The target was a polyketide synthase thioesterase domain-containing protein: MTDYVLVHGAWGGGWSYDRLAADLRGAGHRVLVAALTGLGTRADELTPAIDLSRHIGDVVEQVEAAGFDRFVLAAHSYGGMVATGVATRLGARIDALVYIDAFLPGDGQSLWDITGDWEHKQYIDGQRDRPGCVAPLPGLERDARLGRHPLLTLLEPVRFTGAEAAVKRRLYVFAESWSPTPFVRFHDMVAADPGWEVHRADAGHDVMADQPAQLLRIMLGAGEPS

The starting design was a 90-residue minibinder: MKNLEKTLDRIVKVLENGDKSVLEIFIEFIAELFVENKGKLSDEEIEELIRDFLTRALRAIDPDLSDEELEKEVEKYFRFFENKFKKKKK

Here is the predicted structure of the unmutated complex.
């Protein structure tokens, strides 16, 4: 039995993990799908004051409340910022850190620092109707469950503490069937690093929907003793 | 209040490639942030933070402003902030 913690992407919620969570639980594992302040089932809590530190704290608090000791931590898209931040607090407890087509920040980097002019314009324009709360990006699926995303989470950098060095295994799952993708740079960086396990999926950005069987095999493998 | 100062610093950096319409959006956002933190700051501390932010932001948007024009623009946008902040406190 392995404990899994799953962190969803921007504008969305834990429902993006419904199938993966069910499959992992059916294999006899415990799964915590993180609920982030102001997003998904917690959308009613949305305020412009919500920052990346709040979302990192959400995951840490939920891990503690679930009584998880050691766990696999996986994150999709924006969730990579959150999961990297969790690793700066709980790195020694993370048996595998899995980035699923996700942002992979360095020390002192925010999502804003990683993204370019097009994304920046969307973030600015998307908050015109509700300052500090960014509308879903153009080109995202029109899902009634999508909501606004707190701008401060995109501006706050991740700060390394040294604890993240204790993470046992690092995996990157790259979605190769959509373009343009901001994640190719992360794939290329980690593919050159023997300390990373790199997987390529014939998938769009929503790997959980496009390649559920492959992703399940990767996640089960991440939970096995190495 | 180091987190608010750091946030204001980041917004100034964003505005280096922005304009006054973008500044107005961020002033409204900042007003929301200060309402969420109202119990931690005096009115004098809020004024000092906002005036410093506006001085740096307006200089970033238009580096060629004279000191006189900068002072006038800071007062103009400080009053814009005050109107937004006071409405939200109620």
């Amino acid at each position: 039995m392995t404990d899994y913690v799953l962190v969803h992407g921007a504008w969305g919620g834990g429902w993006s993990y419904d199938r993966l969570a069910a499959d992992l639980r059916g294999a006899g594992h415990r799964v915590l799908v993180a609920a982030l302040t102001g997003l998904g089932t917690r959308a009613d809590e949305l305020t412009p004051a919500i920052d990346l530190s709040r979302h990192i704290g959400d995951v840490v608090e939920q891990v503690e409340a679930a009584g998880f000791d050691r766990f696999v931590l996986a994150a999709h898209s924006y969730g990579g910022m959150v999961a990297t931040g969790v690793a700066t607090r709980l790195g020694a407890r993370i048996d595998a850190l899995v980035y699923i087509d996700a942002f992979l920040p360095g020390d002192g980097q925010s999502l804003w620092d990683i993204t370019g002019d097009w994304e920046h314009k969307q973030y600015i324009d998307g908050q015109r109707d509700r300052p500090g709360c960014v509308a879903p990006l153009p080109g995202l699926e029109r899902d009634a469950r999508l909501g606004r995303h707190p701008l401060l989470t995109l501006l706050e950098p991740v700060r390394f503490t040294g604890a993240e060095a204790a993470v046992k295994r690092r995996l990157y799952v790259f979605a190769e069937s959509w373009s343009p993708t901001p994640f190719v740079r992360f794939h290329d960086m980690v593919a050159a690093d023997p300390g990373w396990e790199v997987h390529r999926a014939d998938a769009g950005h929503d790997v959980m929907a496009d390649q559920p069987a492959q992703l399940l095999r990767i996640m089960l493998g991440a939970g096995e003793p190495s | 209040m180091k987190n608010l100062e750091k946030t204001l610093d980041r917004i100034v950096k964003v505005l280096e490639n922005g304009d006054k319409s973008v500044l107005e959006i961020f002033i409204e956002f900042i007003a929301e942030l200060f309402v969420e933190n109202k119990g931690k700051l005096s009115d004098e501390e809020i004024e000092e933070l906002i005036r410093d932010f506006l001085t740096r932001a307006l200089r970033a948007i238009d580096p060629d402003l004279s000191d006189e024009e900068l002072e006038k623009e800071v007062e103009k946008y400080f009053r814009f902030f005050e109107n937004k902040f006071k409405k939200k406190k109620k």

The site combined the target's helical residues W112, I124, Q127, R128, L151, L152 and L155 with loop residues including P48, A49, P131, G132 and P157. The binder met it with its first two helices. All structures and binding outcomes here were computed from modelled interfaces, not measured.

## Candidate 1: E28N

Binder E28, in helix 2, lay against target P131. The E28N variant showed essentially unchanged predicted binding and was not kept. Asparagine held the same contact, suggesting that the negative charge mattered little.

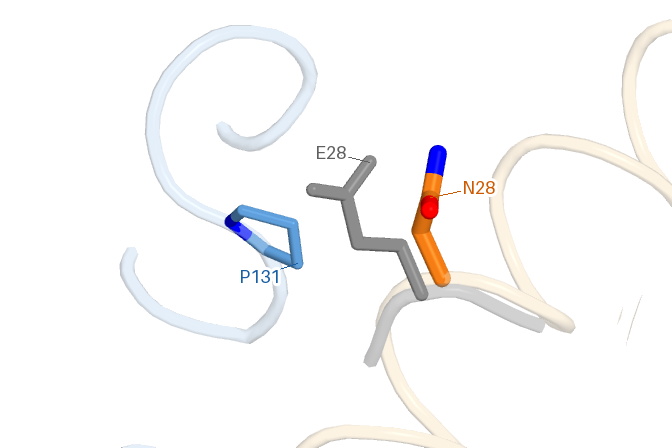
E28N beside target P131, with the old side chain gray, the new one orange and target residues blue. These views use one predicted model apiece and draw its polar contacts as dashes; only those that persist from model to model count as bonds in the text.

## Candidate 2: R10T, V22T, E28D, F29N

Binder R10 touched target L155 and P157, V22 touched I124, and E28 touched P131. F29 nestled among target P48, P131, G132, L151 and L152. The computed verdict was much worse binding.

The binder shifted, and all four positions lost contact to some degree. N29 hydrogen-bonded to the target's G132 backbone but retained only P48 as a packing partner. Removing a ring from this nonpolar patch was a plausible cost, though not an isolated one.

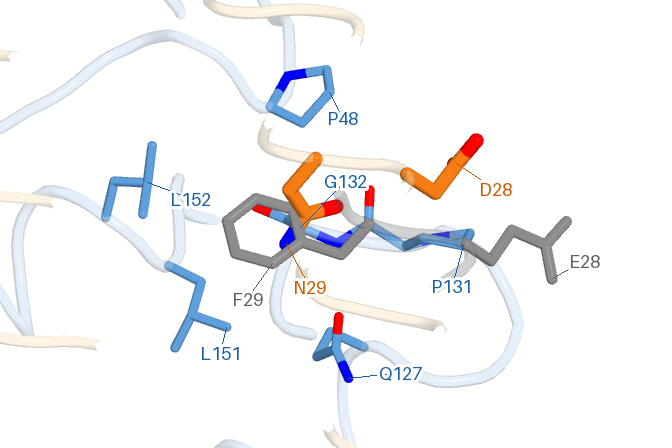
F29N and E28D with target P48, Q127, P131, G132, L151 and L152.

## Candidate 3: E28S, F29L, E32I, L33F

These helix 2 substitutions replaced E28 and F29 along with E32, which touched target P48, and L33, which touched P48, A49 and L152. The variant was predicted to be by far the weaker binder. It could not be placed reliably on the target, so no contacts were available to explain the loss.

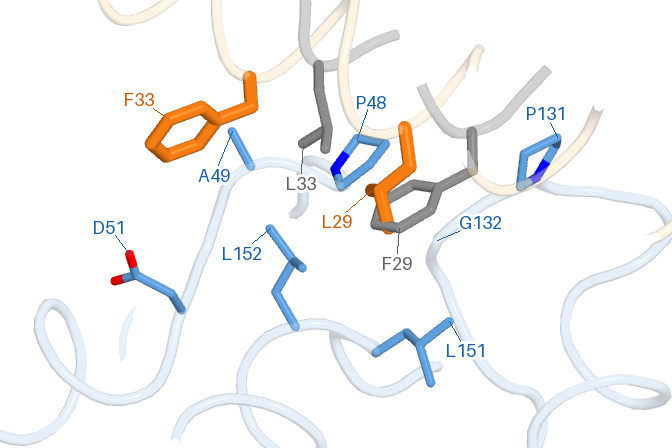
F29L and L33F with target residues including P48, P131, L151 and L152.

## Candidate 4: V14I

Binder V14, in helix 1, rested on target W112. With V14I in place, the design was predicted to outbind the starting one and became the best design so far. Isoleucine kept W112 and also reached target L155. Its extra carbon probably filled nonpolar space between them, outweighing the loosening of binder F26 from target L151.

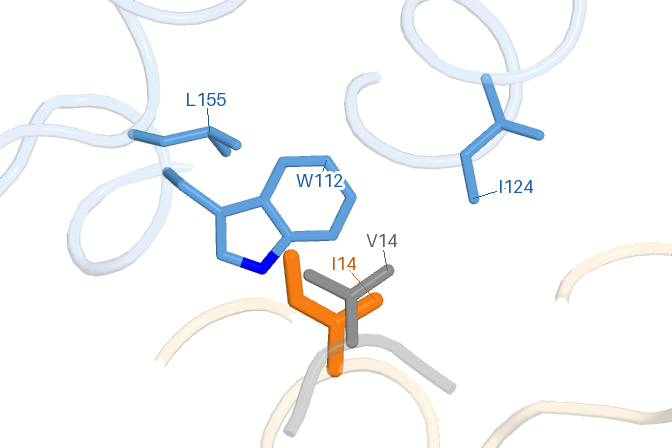
V14I with target W112, I124 and L155.

## Candidate 5: G18W, E36I

Binder G18, in the loop between the two helices, had no lasting contact, while E36 in helix 2 touched target A49. The pair brought a predicted gain in affinity and was carried forward. W18 lay across target H120, K121 and I124, and I36 covered P48 as well as A49. Both plausibly buried more nonpolar surface, but their contributions were not separated.

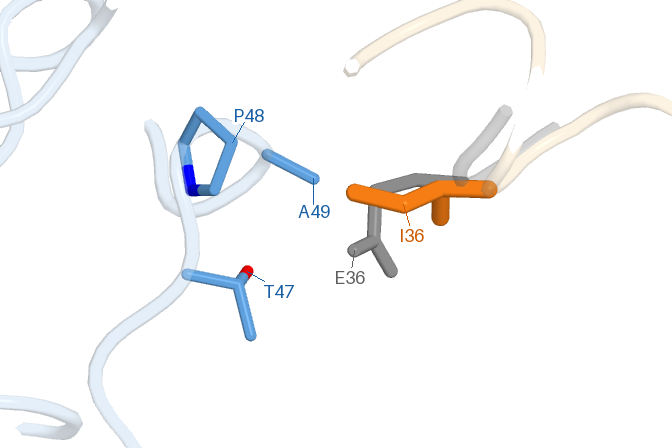
E36I with target T47, P48 and A49.

## Candidate 6: I14T

Binder I14 bridged target W112 and L155. The I14T variant showed poorer predicted binding, so isoleucine stayed. Threonine touched only W112. Being shorter and more polar, it probably suited this hydrophobic spot less well.

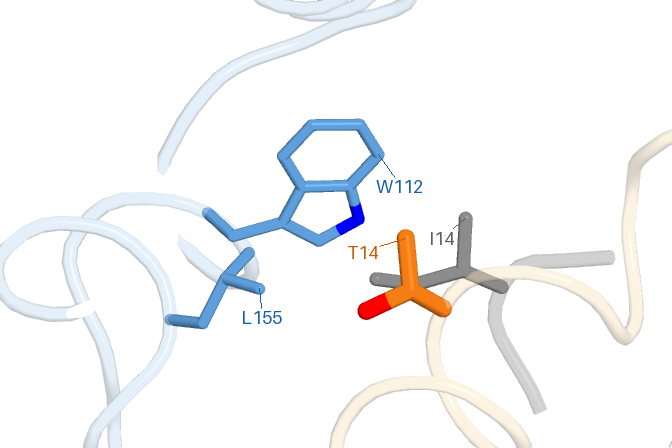
I14T with target W112 and L155.

## Candidate 7: R10K

Binder R10, in helix 1, now lay against target P157. The computed binding verdict on R10K was steady, and arginine was retained. Lysine left the proline for a hydrogen bond to target S110 and a salt bridge with D113, apparently an even trade.

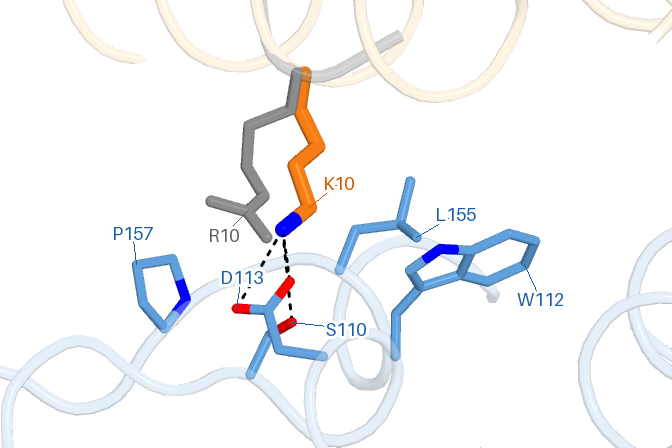
R10K with target S110, W112, D113, L155 and P157.

## Candidate 8: R10N

The same binder arginine, resting on target P157, became asparagine. This variant was modelled as the weaker binder. N10 only grazed target L155. Short and neutral, it seemed unable to supply either arginine's packing or lysine's salt bridge.

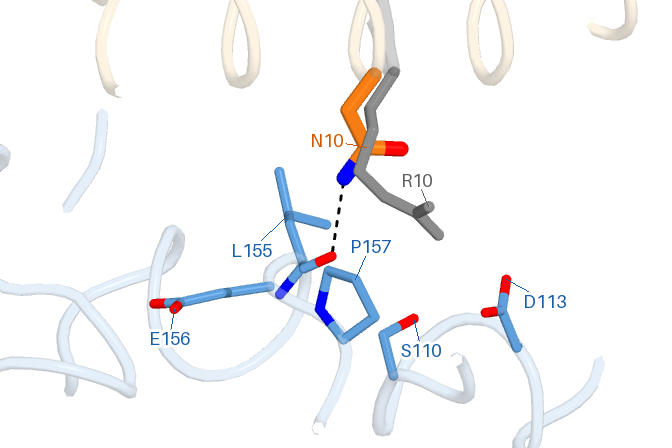
R10N with target S110, D113, L155, E156 and P157.

## Candidate 9: L33Y

Binder L33 sat against target P48, A49 and L152. With L33Y in place, predicted binding roughly matched the best design so far, which stood. Tyrosine kept A49 and L152 but lost P48. Nearby, binder F26 gained target L151 while F29 lost it, so the ring seemed to redistribute packing without adding to it.

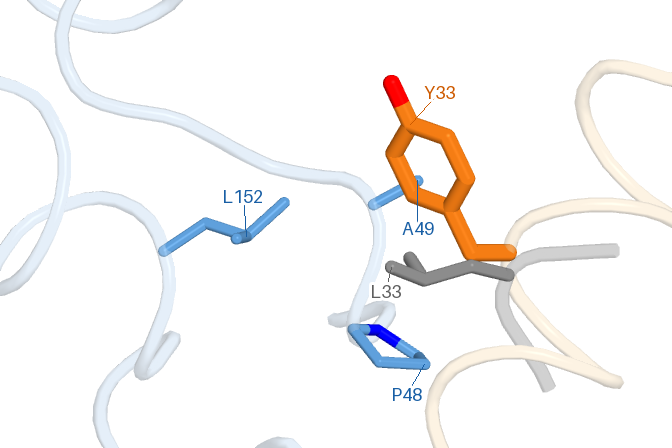
L33Y with target P48, A49 and L152.

## Candidate 10: R10S, I25Q

Binder R10 touched target P157, and I25 in helix 2 lay along target Q127 and R128. A loss in affinity was predicted. S10 had no stable partner, and Q25 only brushed target I124, Q127 and R128. Shortening position 10 had already looked costly, so the glutamine's share was uncertain.

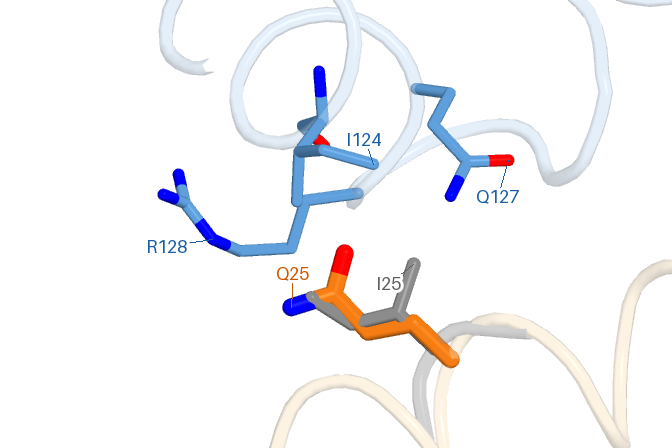
I25Q with target I124, Q127 and R128.

## Candidate 11: V35A

Binder V35, in helix 2, made no consistent target contact. The V35A variant showed little change in predicted binding and was set aside. Alanine made no contact either, as expected for a position outside the interface.

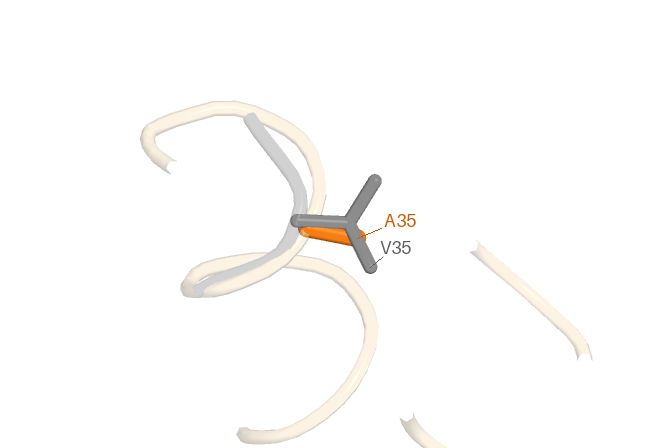
V35A, with no target residue close enough to be drawn.

## Candidate 12: W18N, F26W, F29V, I36M

Binder W18 covered target H120, K121 and I124, while F26 skimmed I124, Q127 and L151. F29 filled its nonpolar patch, and I36 touched target P48 and A49. The computed verdict was sharply worsened binding.

N18 lost its contacts, and V29 retained only target P131 and G132. W26 settled on target I124, L151 and L155, and M36 added T47. Those additions apparently could not offset removing the rings at 18 and 29, though no substitution was isolated.

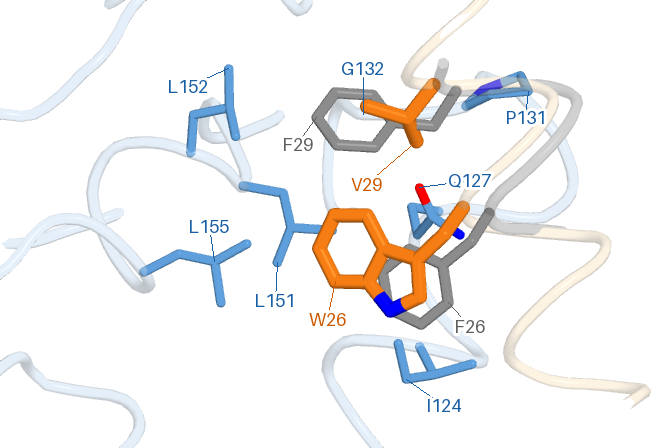
F29V and F26W with target I124, Q127, P131, G132, L151, L152 and L155.

## Candidate 13: T7I, R10Y, I25W, F29Y

Binder T7 touched target L152, R10 touched P157, and I25 touched Q127 and R128, with F29 in its usual patch. This variant was expected to bind far more weakly.

I7 kept target L152, Y10 added L155, and W25 exchanged Q127 for I124. Y29 lost both target L151 and L152. Its hydroxyl may have fitted poorly there, but the bulky W25 or the lost charge at 10 could also have contributed.

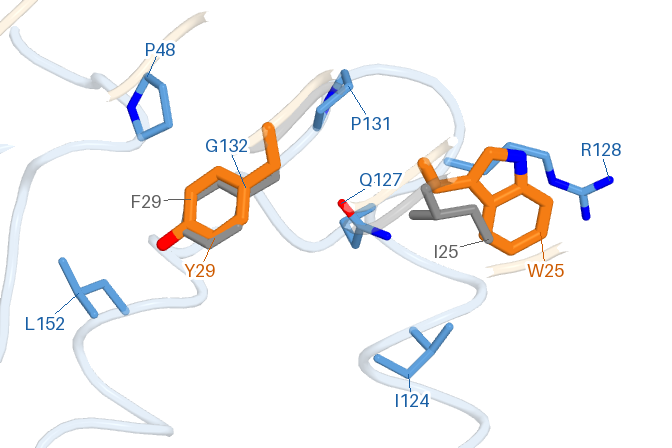
F29Y and I25W with target P48, I124, Q127, R128, P131, G132 and L152.

## Candidate 14: E28L

Binder E28 still leaned on target P131. With E28L in place, the design appeared in the model to match the best design so far and was not adopted. Leucine touched the same proline, suggesting that this position accepted polar and nonpolar side chains alike.

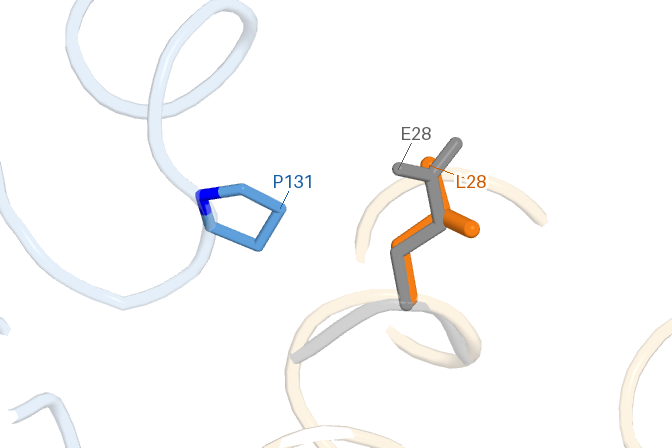
E28L beside target P131.

## Candidate 15: I14V, W18E

Binder I14 spanned target W112 and L155, and W18 spanned H120, K121 and I124. Predicted affinity stayed about level, so both original residues remained. V14 kept only target W112 and E18 only I124, while binder F26 regained target L151. That recovery may have compensated, but the contacts did not fully explain the tie.

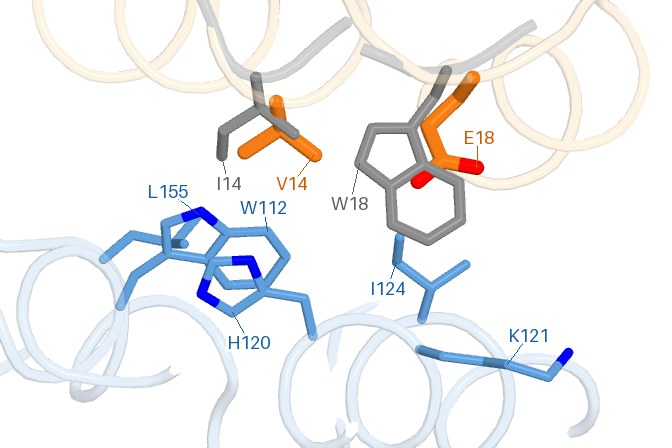
W18E and I14V with target W112, H120, K121, I124 and L155.

## Candidate 16: N3F, S21D, V22A, E28N

Binder N3 in helix 1 and S21 in helix 2 had no regular partners. V22 touched target I124, and E28 touched P131. Predicted binding improved, and all four substitutions were kept.

F3 reached target D51 and L152. D21 formed a salt bridge with target R128, despite sitting near the like-charged D125. A22 eased away from target I124, and N28 stayed on P131. The new ring and salt bridge were the likeliest contributors, though neither was tested alone.

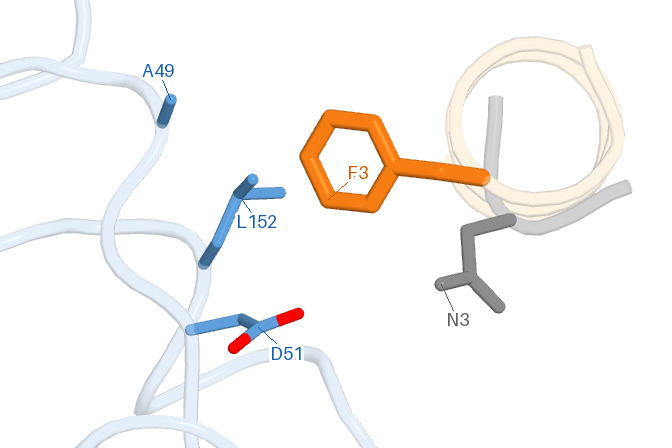
N3F with target A49, D51 and L152.

## The resulting design

Candidate 16 was the best overall, carrying N3F, V14I, G18W, S21D, V22A, E28N and E36I. Its interface was modelled with confidence, and its predicted binding was far better than the starting design's.

Its sequence was: MKFLEKTLDRIVKILENWDKDALEIFINFIAELFVINKGKLSDEEIEELIRDFLTRALRAIDPDLSDEELEKEVEKYFRFFENKFKKKKK

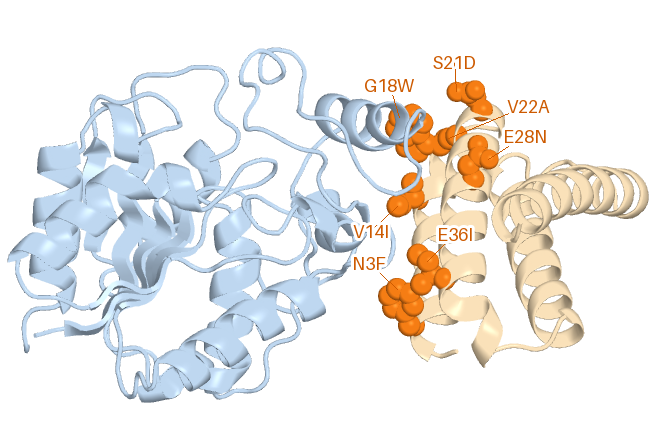
The final complex, with the target pale blue, the binder pale orange and side chains that differ from the start as orange spheres.

## What the target wanted

The predictions favored phenylalanine at binder position 29, among target P48, P131, G132, L151 and L152. Every candidate that replaced it fared far worse, although each carried other substitutions. Around it, they favored I25 along target Q127 and R128, leucine or tyrosine at 33, and isoleucine at 14 between target W112 and L155. Position 10 did best with a long, positively charged side chain.

At the edges, the predictions favored W18 with I36, and F3 with D21, but only as parts of combined changes, and W18 was not indispensable. Position 28 accepted glutamate, asparagine or leucine, and 35 tolerated alanine. The changes to avoid were short, neutral residues at 10, polar threonine at 14 and, most likely, any replacement of F29.